User: The target is a BAG domain-containing protein from flowering plants (Mesangiospermae), possibly just one domain of it.

Target sequence: MAGVKDMAKVVLLEDPASKERKLEQMKRDQGITKACEAIAGVRAEVSKLAEKVSALESAVREGKKVADKEFVVLTELLMVQLLKLDSIEAEGEAKVQRRIEVRRVQSFVENWTH

Starting nanobody, numbered sequentially like the target: QVQLVESGGGPVEAGGSLRLSCAASGRTSGPYVMAWFRQAPGKEREFLSVLGESGDGTSIADSVKGRFTMSRDPAKITVYLQMNGLKPEDTAVYYCAALTVVLRIGGGGPTFGIDWGQGTQVTVSS

Co-folded model of the target and the binder:
Amino acid sequence: MAGVKDMAKVVLLEDPASKERKLEQMKRDQGITKACEAIAGVRAEVSKLAEKVSALESAVREGKKVADKEFVVLTELLMVQLLKLDSIEAEGEAKVQRRIEVRRVQSFVENWTH
Amino acid sequence: QVQLVESGGGPVEAGGSLRLSCAASGRTSGPYVMAWFRQAPGKEREFLSVLGESGDGTSIADSVKGRFTMSRDPAKITVYLQMNGLKPEDTAVYYCAALTVVLRIGGGGPTFGIDWGQGTQVTVSS
Repeated sequence: MAGVKDMAKVVLLEDPASKERKLEQMKRDQGITKACEAIAGVRAEVSKLAEKVSALESAVREGKKVADKEFVVLTELLMVQLLKLDSIEAEGEAKVQRRIEVRRVQSFVENWTH
Repeated sequence: QVQLVESGGGPVEAGGSLRLSCAASGRTSGPYVMAWFRQAPGKEREFLSVLGESGDGTSIADSVKGRFTMSRDPAKITVYLQMNGLKPEDTAVYYCAALTVVLRIGGGGPTFGIDWGQGTQVTVSS
């Protein structure tokens, strides 16, 4: 712990352009991470909605009476997830993840509007 | 495509009320939803409410349940967000959004159209 005294105080002064480049990269990385987290939240909600739809499908296969309205409501909630995904500005990895989730949600909506 | 124009925002004192409107123009031929979102400075855009084609699929976010109500006019070209008991934390830009499903003739899956309004500012002072 002690013993670093008189090793000249090294002050690393980055040139202004280098500092600016590093700050911009940090902002991009934080933006990508934040977007990926938002997309993961949407993915979790979509999975919950898909589970509810799967439960309704199972009930229908068992001969239980399920109102068409229940499917319509869940489909409309899935459509909200597409709006949420569209509201997320994404680049880099986040753009890839958003595209994957958009296609996943679209396939659920397509299945339910036929 | 649907063009959406929000109106009715502005300053309001805590405890007050506002009614936001979203006028839709253009064509839609398939299933659709219209929704309200908001975005406070530095925060993620937040879902508030959705109203589907049937009107039976209304959903409202827990954060505003009991205070905000979404409705539609009988012509189904304008939706409203009635906001009561407003709090400073309701300060945000409020957005109307629409998602439509357009079925393609000749096969292929449906296409999805998404439209956002420009937003209207609501500022709640304490």

Advisor: All structures and effects described here come from a structure prediction model, with no binding measurements behind them.

User: The first trial changes the nanobody's phenylalanine 112 to histidine. In CDR3, this residue rests against the target's Leu82, Gln106 and Val109. What happens?

Advisor: Predicted binding is weaker. His112 holds no lasting contact with the target, probably because its smaller, more polar ring is a poor match for the greasy leucine and valine. The starting sequence remains the working design.

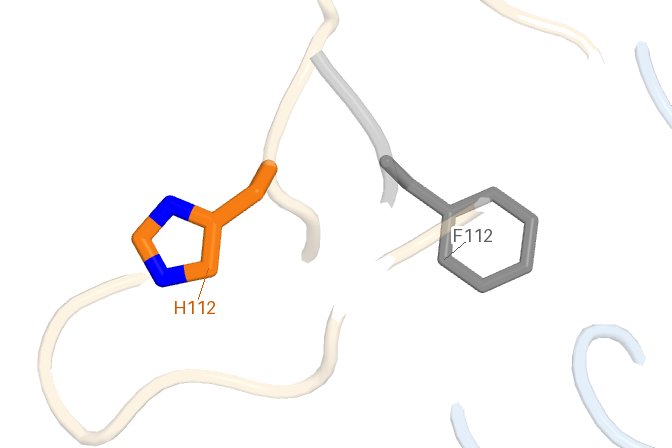
Phenylalanine 112 to histidine, with the old binder laid onto the new pose, the old side chain gray and the new one orange; target residues, blue in these close-ups, are too distant to appear. Here and below, any dashes link polar atoms that lie close in one sampled model; the text counts only contacts that most of the models share.

User: What about glycine 52 to aspartate, in CDR2? The glycine only grazes the target's Glu76.

Advisor: That variant is expected to be a much weaker binder. Asp52 presses against Glu76, bringing two negative charges together, and their repulsion is the likely cause. Gly52 stays.

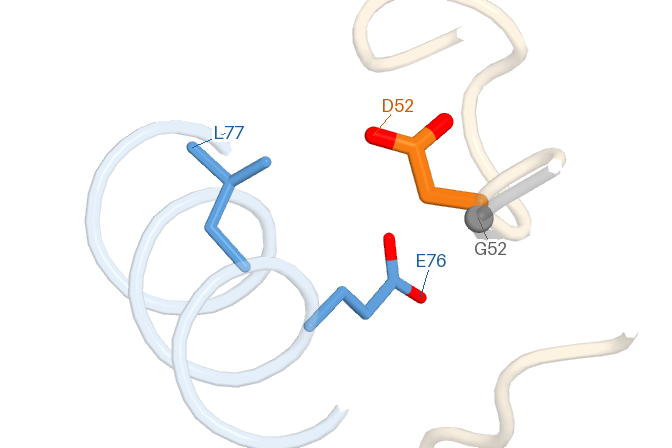
Glycine 52 to aspartate beside the target's Glu76 and Leu77, with the old binder laid onto the new pose.

User: In CDR3, glycine 109 lightly brushes the target's Glu110. How does glycine 109 to arginine fare?

Advisor: It is a better predicted binder. Arg109 lies against Glu110 and forms a salt bridge with it. A long, positively charged side chain seems to make use of an acidic partner that glycine could hardly reach. This mutation enters the working design.

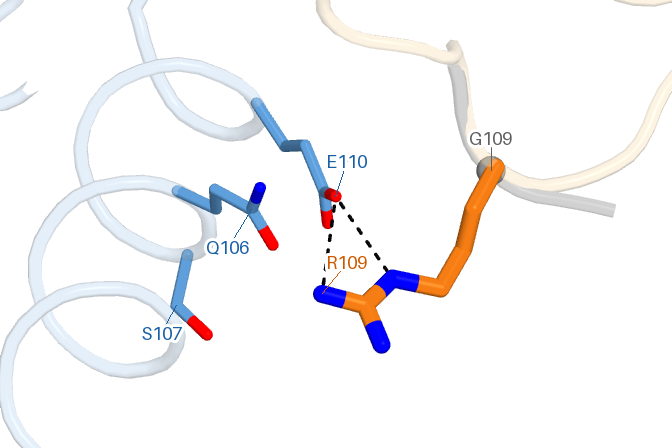
Glycine 109 to arginine, with the target's Gln106, Ser107 and Glu110.

User: The binder's Phe112 now touches the target's Glu110 as well as Leu82, Gln106 and Val109. What does phenylalanine 112 to leucine do?

Advisor: Predicted binding becomes much weaker. Leu112 still meets Leu82 and Gln106 but no longer reaches Val109 or Glu110. Being hydrophobic is apparently not enough here, and the broad aromatic ring may be needed to span the patch. The working design keeps Phe112.

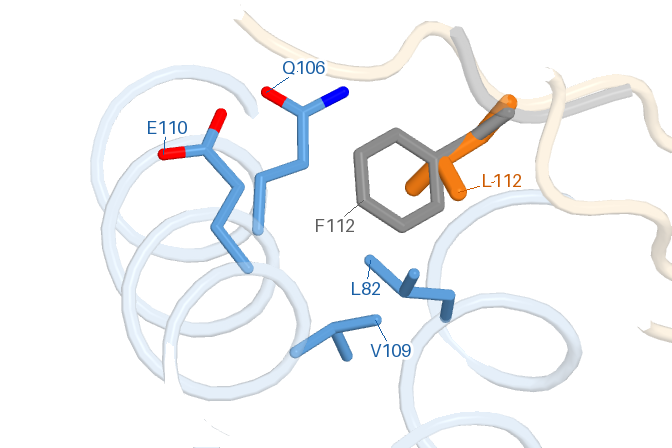
Phenylalanine 112 to leucine, with the target's Leu82, Gln106, Val109 and Glu110.

User: Nearby in CDR3, Ile114 sits against the target's Leu83 and Asp86. What follows from isoleucine 114 to methionine?

Advisor: The result is a much poorer predicted binder. Met114 retains Asp86 but trades Leu83 for Leu82. A flexible, unbranched chain may fill this space less snugly than isoleucine, which is retained.

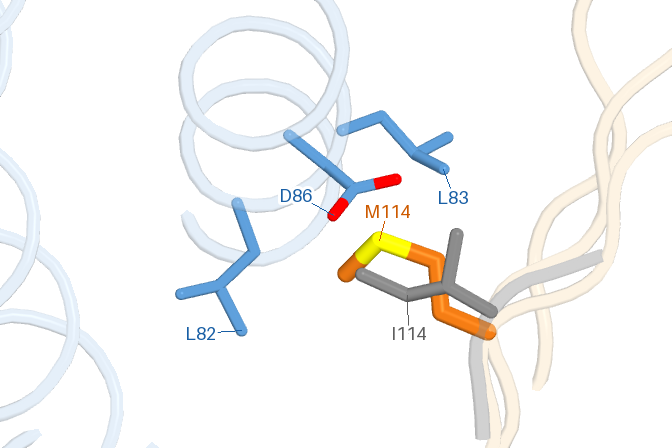
Isoleucine 114 to methionine, with the target's Leu82, Leu83 and Asp86.

User: And alanine 35 to tryptophan? This CDR1 alanine makes only slight contact with the target's Leu83.

Advisor: Predicted binding is far weaker. The model finds no reliable arrangement for the complex, so no new contacts can be described. There is plausibly no room for so large a ring between the nanobody and the target helix. Ala35 stays.

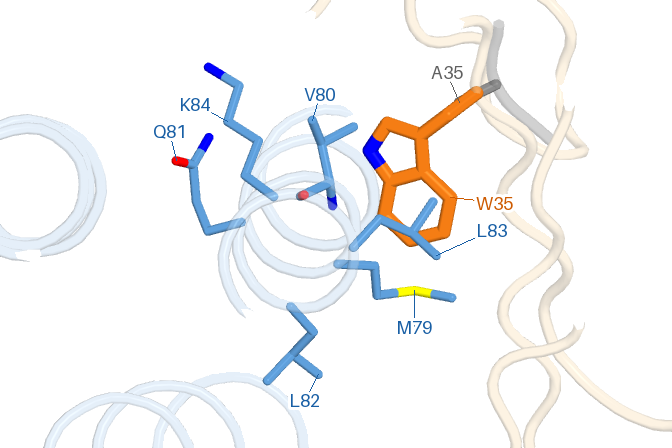
Alanine 35 to tryptophan, with the variant laid onto the earlier design's pose beside the target's Met79 through Lys84.

User: What about alanine 35 to glycine, which removes the methyl group next to the target's Leu83?

Advisor: Predicted binding is about the same. Gly35 also just skims Leu83. Elsewhere, the binder's Val33 gains contact with the target's Val80, while its Arg45, Phe47 and Ile114 lose contact with Ser87, Val80 and Leu83, respectively. The position seems to tolerate either small residue, and the working design keeps alanine.

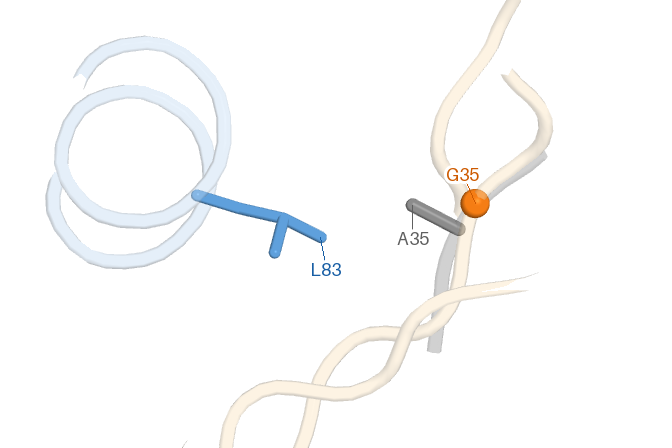
Alanine 35 to glycine, with the target's Leu83.

User: How does isoleucine 114 to leucine turn out, given that the isoleucine lies against the target's Leu83 and Asp86?

Advisor: The variant is expected to be a weaker binder. Leu114 touches the same two residues, so the contacts do not explain the drop. Taken with the methionine trial, it suggests that isoleucine's branching close to the backbone suits this site. Ile114 remains.

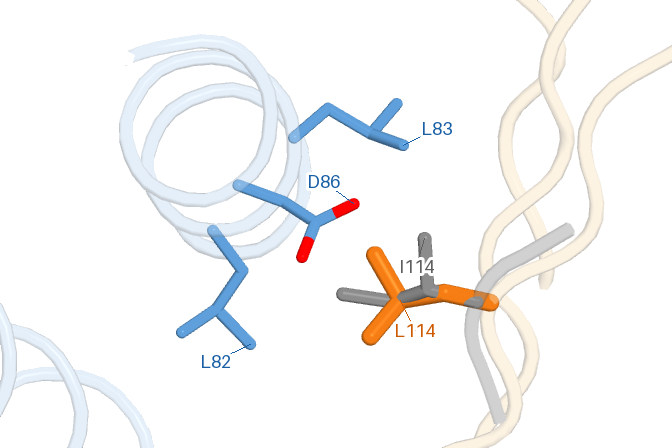
Isoleucine 114 to leucine, with the target's Leu82, Leu83 and Asp86.

User: Leu99 in CDR3 nestles among the target's Met79, Leu82 and Leu83. What comes of leucine 99 to phenylalanine?

Advisor: It makes a far poorer predicted binder, with no dependable pose from which to read contacts. Leucine probably fills this hydrophobic spot already, leaving too little space for a rigid, wider ring. The mutation is dropped.

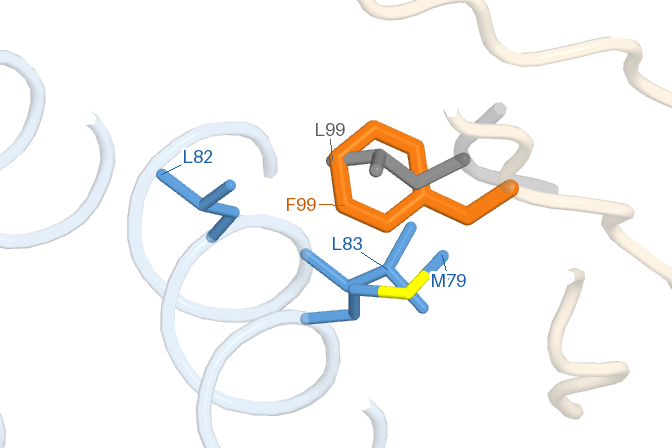
Leucine 99 to phenylalanine, with the target's Met79, Leu82 and Leu83.

User: The binder's Gly52 has only its faint contact with the target's Glu76. What about glycine 52 to leucine?

Advisor: This one is expected to be a stronger binder. Leu52 settles against both Glu76 and Leu77 of the target. It probably adds hydrophobic contact without the charge repulsion that aspartate brought, so there is room here for a suitable side chain. The working design now carries Leu52 along with Arg109.

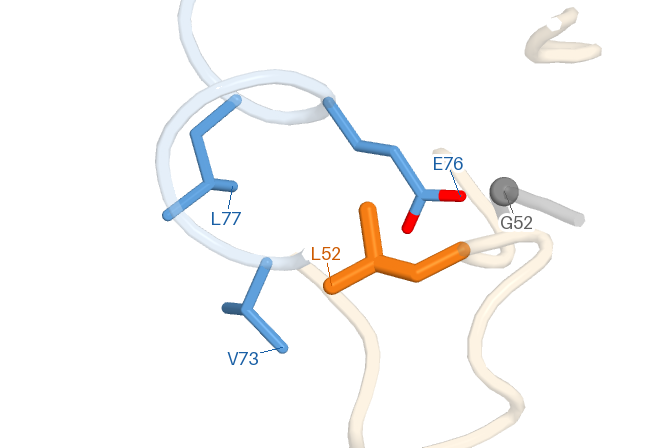
Glycine 52 to leucine, with the target's Val73, Glu76 and Leu77.

User: Does threonine 100 to serine matter? This CDR3 threonine has no persistent contact with the target.

Advisor: Predicted binding is essentially unchanged. Ser100 does not engage the target either, so the lost methyl group presumably had little to do at the interface. Thr100 is kept.

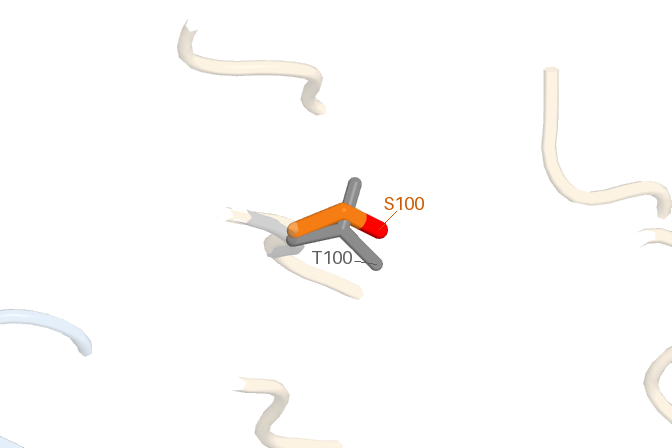
Threonine 100 to serine, with no target residue near enough to draw.

User: In CDR1, Tyr32 just brushes the target's Glu76 and Met79. What is the effect of tyrosine 32 to serine?

Advisor: The variant is a comparable predicted binder. Ser32 rests against Met79, yet that brings no clear gain. The tyrosine ring appears to contribute little, though it stays in the working design.

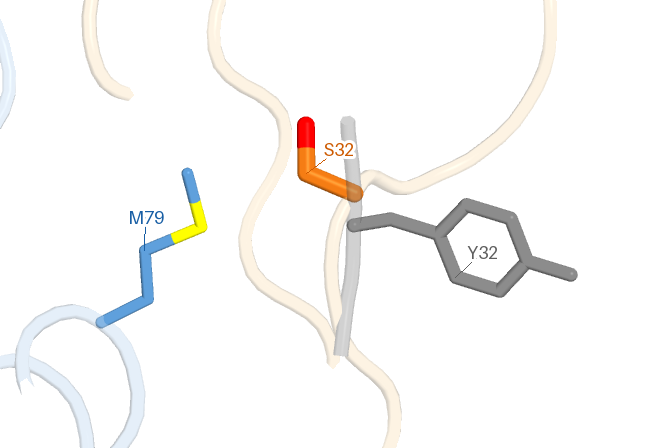
Tyrosine 32 to serine, with the target's Met79.

User: What about threonine 111 to valine, at a CDR3 position that makes no regular contact with the target?

Advisor: Little changes in predicted binding. Val111 also stays clear of the target, so replacing a hydroxyl with a methyl group probably has nothing to act on. The mutation is not carried forward.

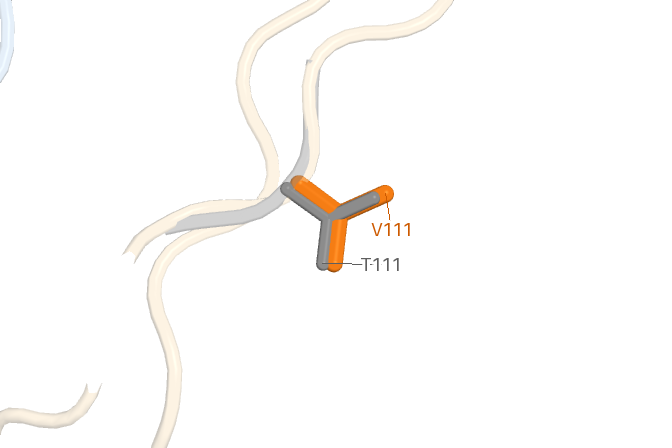
Threonine 111 to valine, with no target residue within drawing range.

User: How does phenylalanine 112 to valine do? The ring covers the target's Leu82, Gln106, Val109 and Glu110.

Advisor: Predicted binding is weaker. Val112 reaches only Leu82, and the binder's Ala97 loses its contact with the target's Leu83. Like histidine and leucine, valine covers less of the patch, which suggests a need for a large nonpolar ring, although contacts alone do not explain why leucine cost more. Phe112 stays.

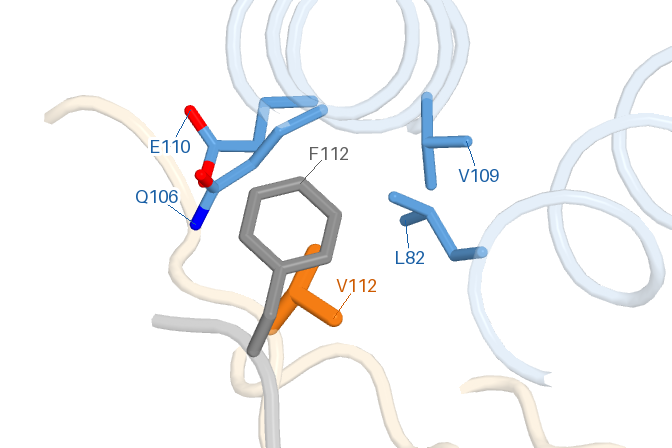
Phenylalanine 112 to valine, with the target's Leu82, Gln106, Val109 and Glu110.

User: Gly108 in CDR3 grazes the target's His114. What happens with glycine 108 to alanine?

Advisor: It is expected to be a similar binder. Ala108 has no stable contact with the target, so the faint touch on His114 was probably worth little. The working design keeps the glycine.

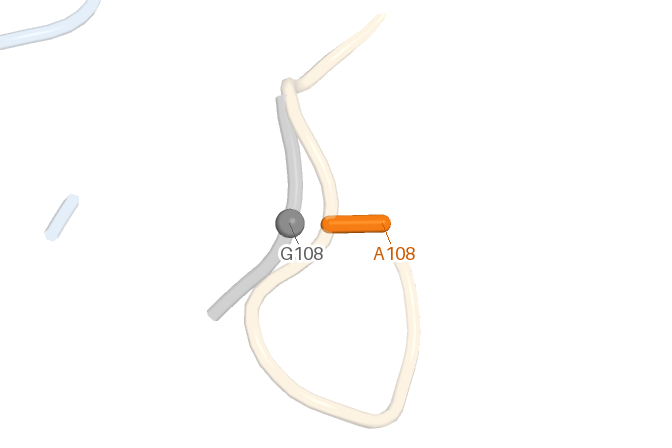
Glycine 108 to alanine, with no target residue close enough to show.

User: And alanine 97 to proline? This alanine, at the start of CDR3, lies against the target's Leu83.

Advisor: Predicted binding stays about level. Pro97 maintains the contact with Leu83, while the binder's Ile114 loses its own. A compact nonpolar residue of either kind seems to serve, and Ala97 is retained.

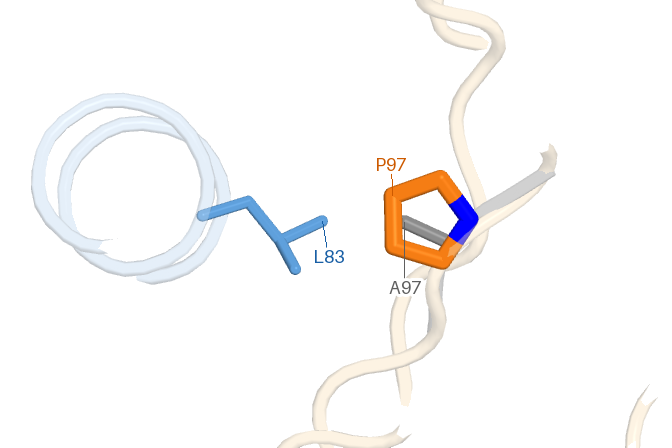
Alanine 97 to proline, with the target's Leu83.

User: Asp56 in CDR2 leans on the target's Lys69 and Val73. What does aspartate 56 to glycine do?

Advisor: The design is about as good a predicted binder as before. Gly56 only skims Lys69, while the binder's Ser54 picks up a contact with the target's Val72. Either that offsets the loss or the aspartate was adding little. Asp56 stays.

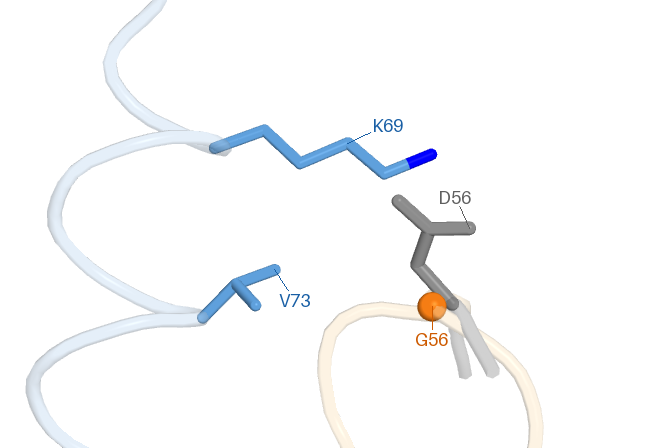
Aspartate 56 to glycine, with the target's Lys69 and Val73.

User: What about tyrosine 32 to tryptophan, where the tyrosine has only glancing contact with the target's Glu76 and Met79?

Advisor: Predicted binding hardly moves. Trp32 touches the same pair just as lightly. Since serine was also neutral, side-chain size seems to matter little here, and the working design keeps Tyr32.

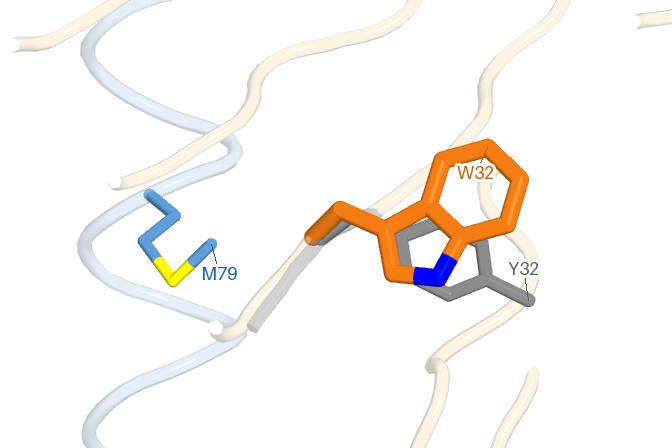
Tyrosine 32 to tryptophan, with the target's Met79.

User: Which design comes out best overall?

Advisor: The one combining glycine 109 to arginine with glycine 52 to leucine. It is expected to be a much stronger binder than the starting nanobody, and its interface is modelled with confidence.

Its sequence is: QVQLVESGGGPVEAGGSLRLSCAASGRTSGPYVMAWFRQAPGKEREFLSVLLESGDGTSIADSVKGRFTMSRDPAKITVYLQMNGLKPEDTAVYYCAALTVVLRIGGGRPTFGIDWGQGTQVTVSS

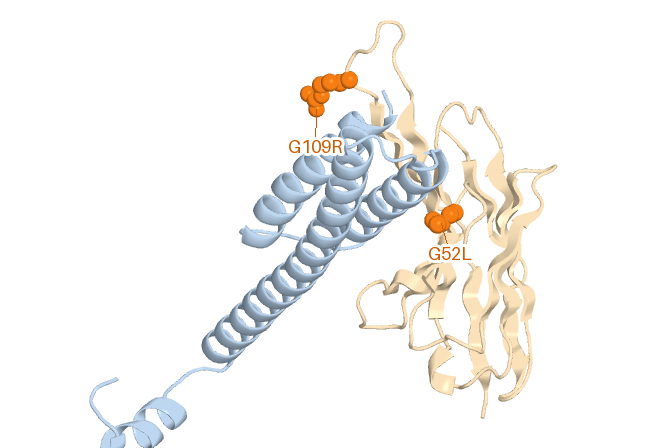
The whole final complex, with the target pale blue, the binder pale orange and the side chains that differ from the start as orange spheres.

User: So what does this target want from a binder?

Advisor: The predictions favor close-fitting nonpolar side chains over the target's helical patch of Met79, Val80, Leu82 and Leu83. The binder covers it with Val33, Phe37, Phe47, Val50, Ala97, Leu99, Val101, Phe112 and Ile114. Among the residues compared, the preferences are leucine at 99, phenylalanine at 112 and isoleucine at 114, with something small at 35.

Around that patch, they favor matching the target's acidic residues. The binder's Arg109 forms a salt bridge with Glu110, and its Leu52 lies against Glu76 and Leu77. Its Glu53 backbone and Ser54 hydrogen-bond to Glu76, and its Trp116 to Asp86, though no trial changed those three. Binder positions 32, 56, 97, 100, 108 and 111 tolerate the mutations tried without a clear gain.

The predictions argue against a negative charge at binder position 52, bulky rings at 35 or 99, smaller or more polar residues at 112, and even seemingly conservative replacements for Ile114.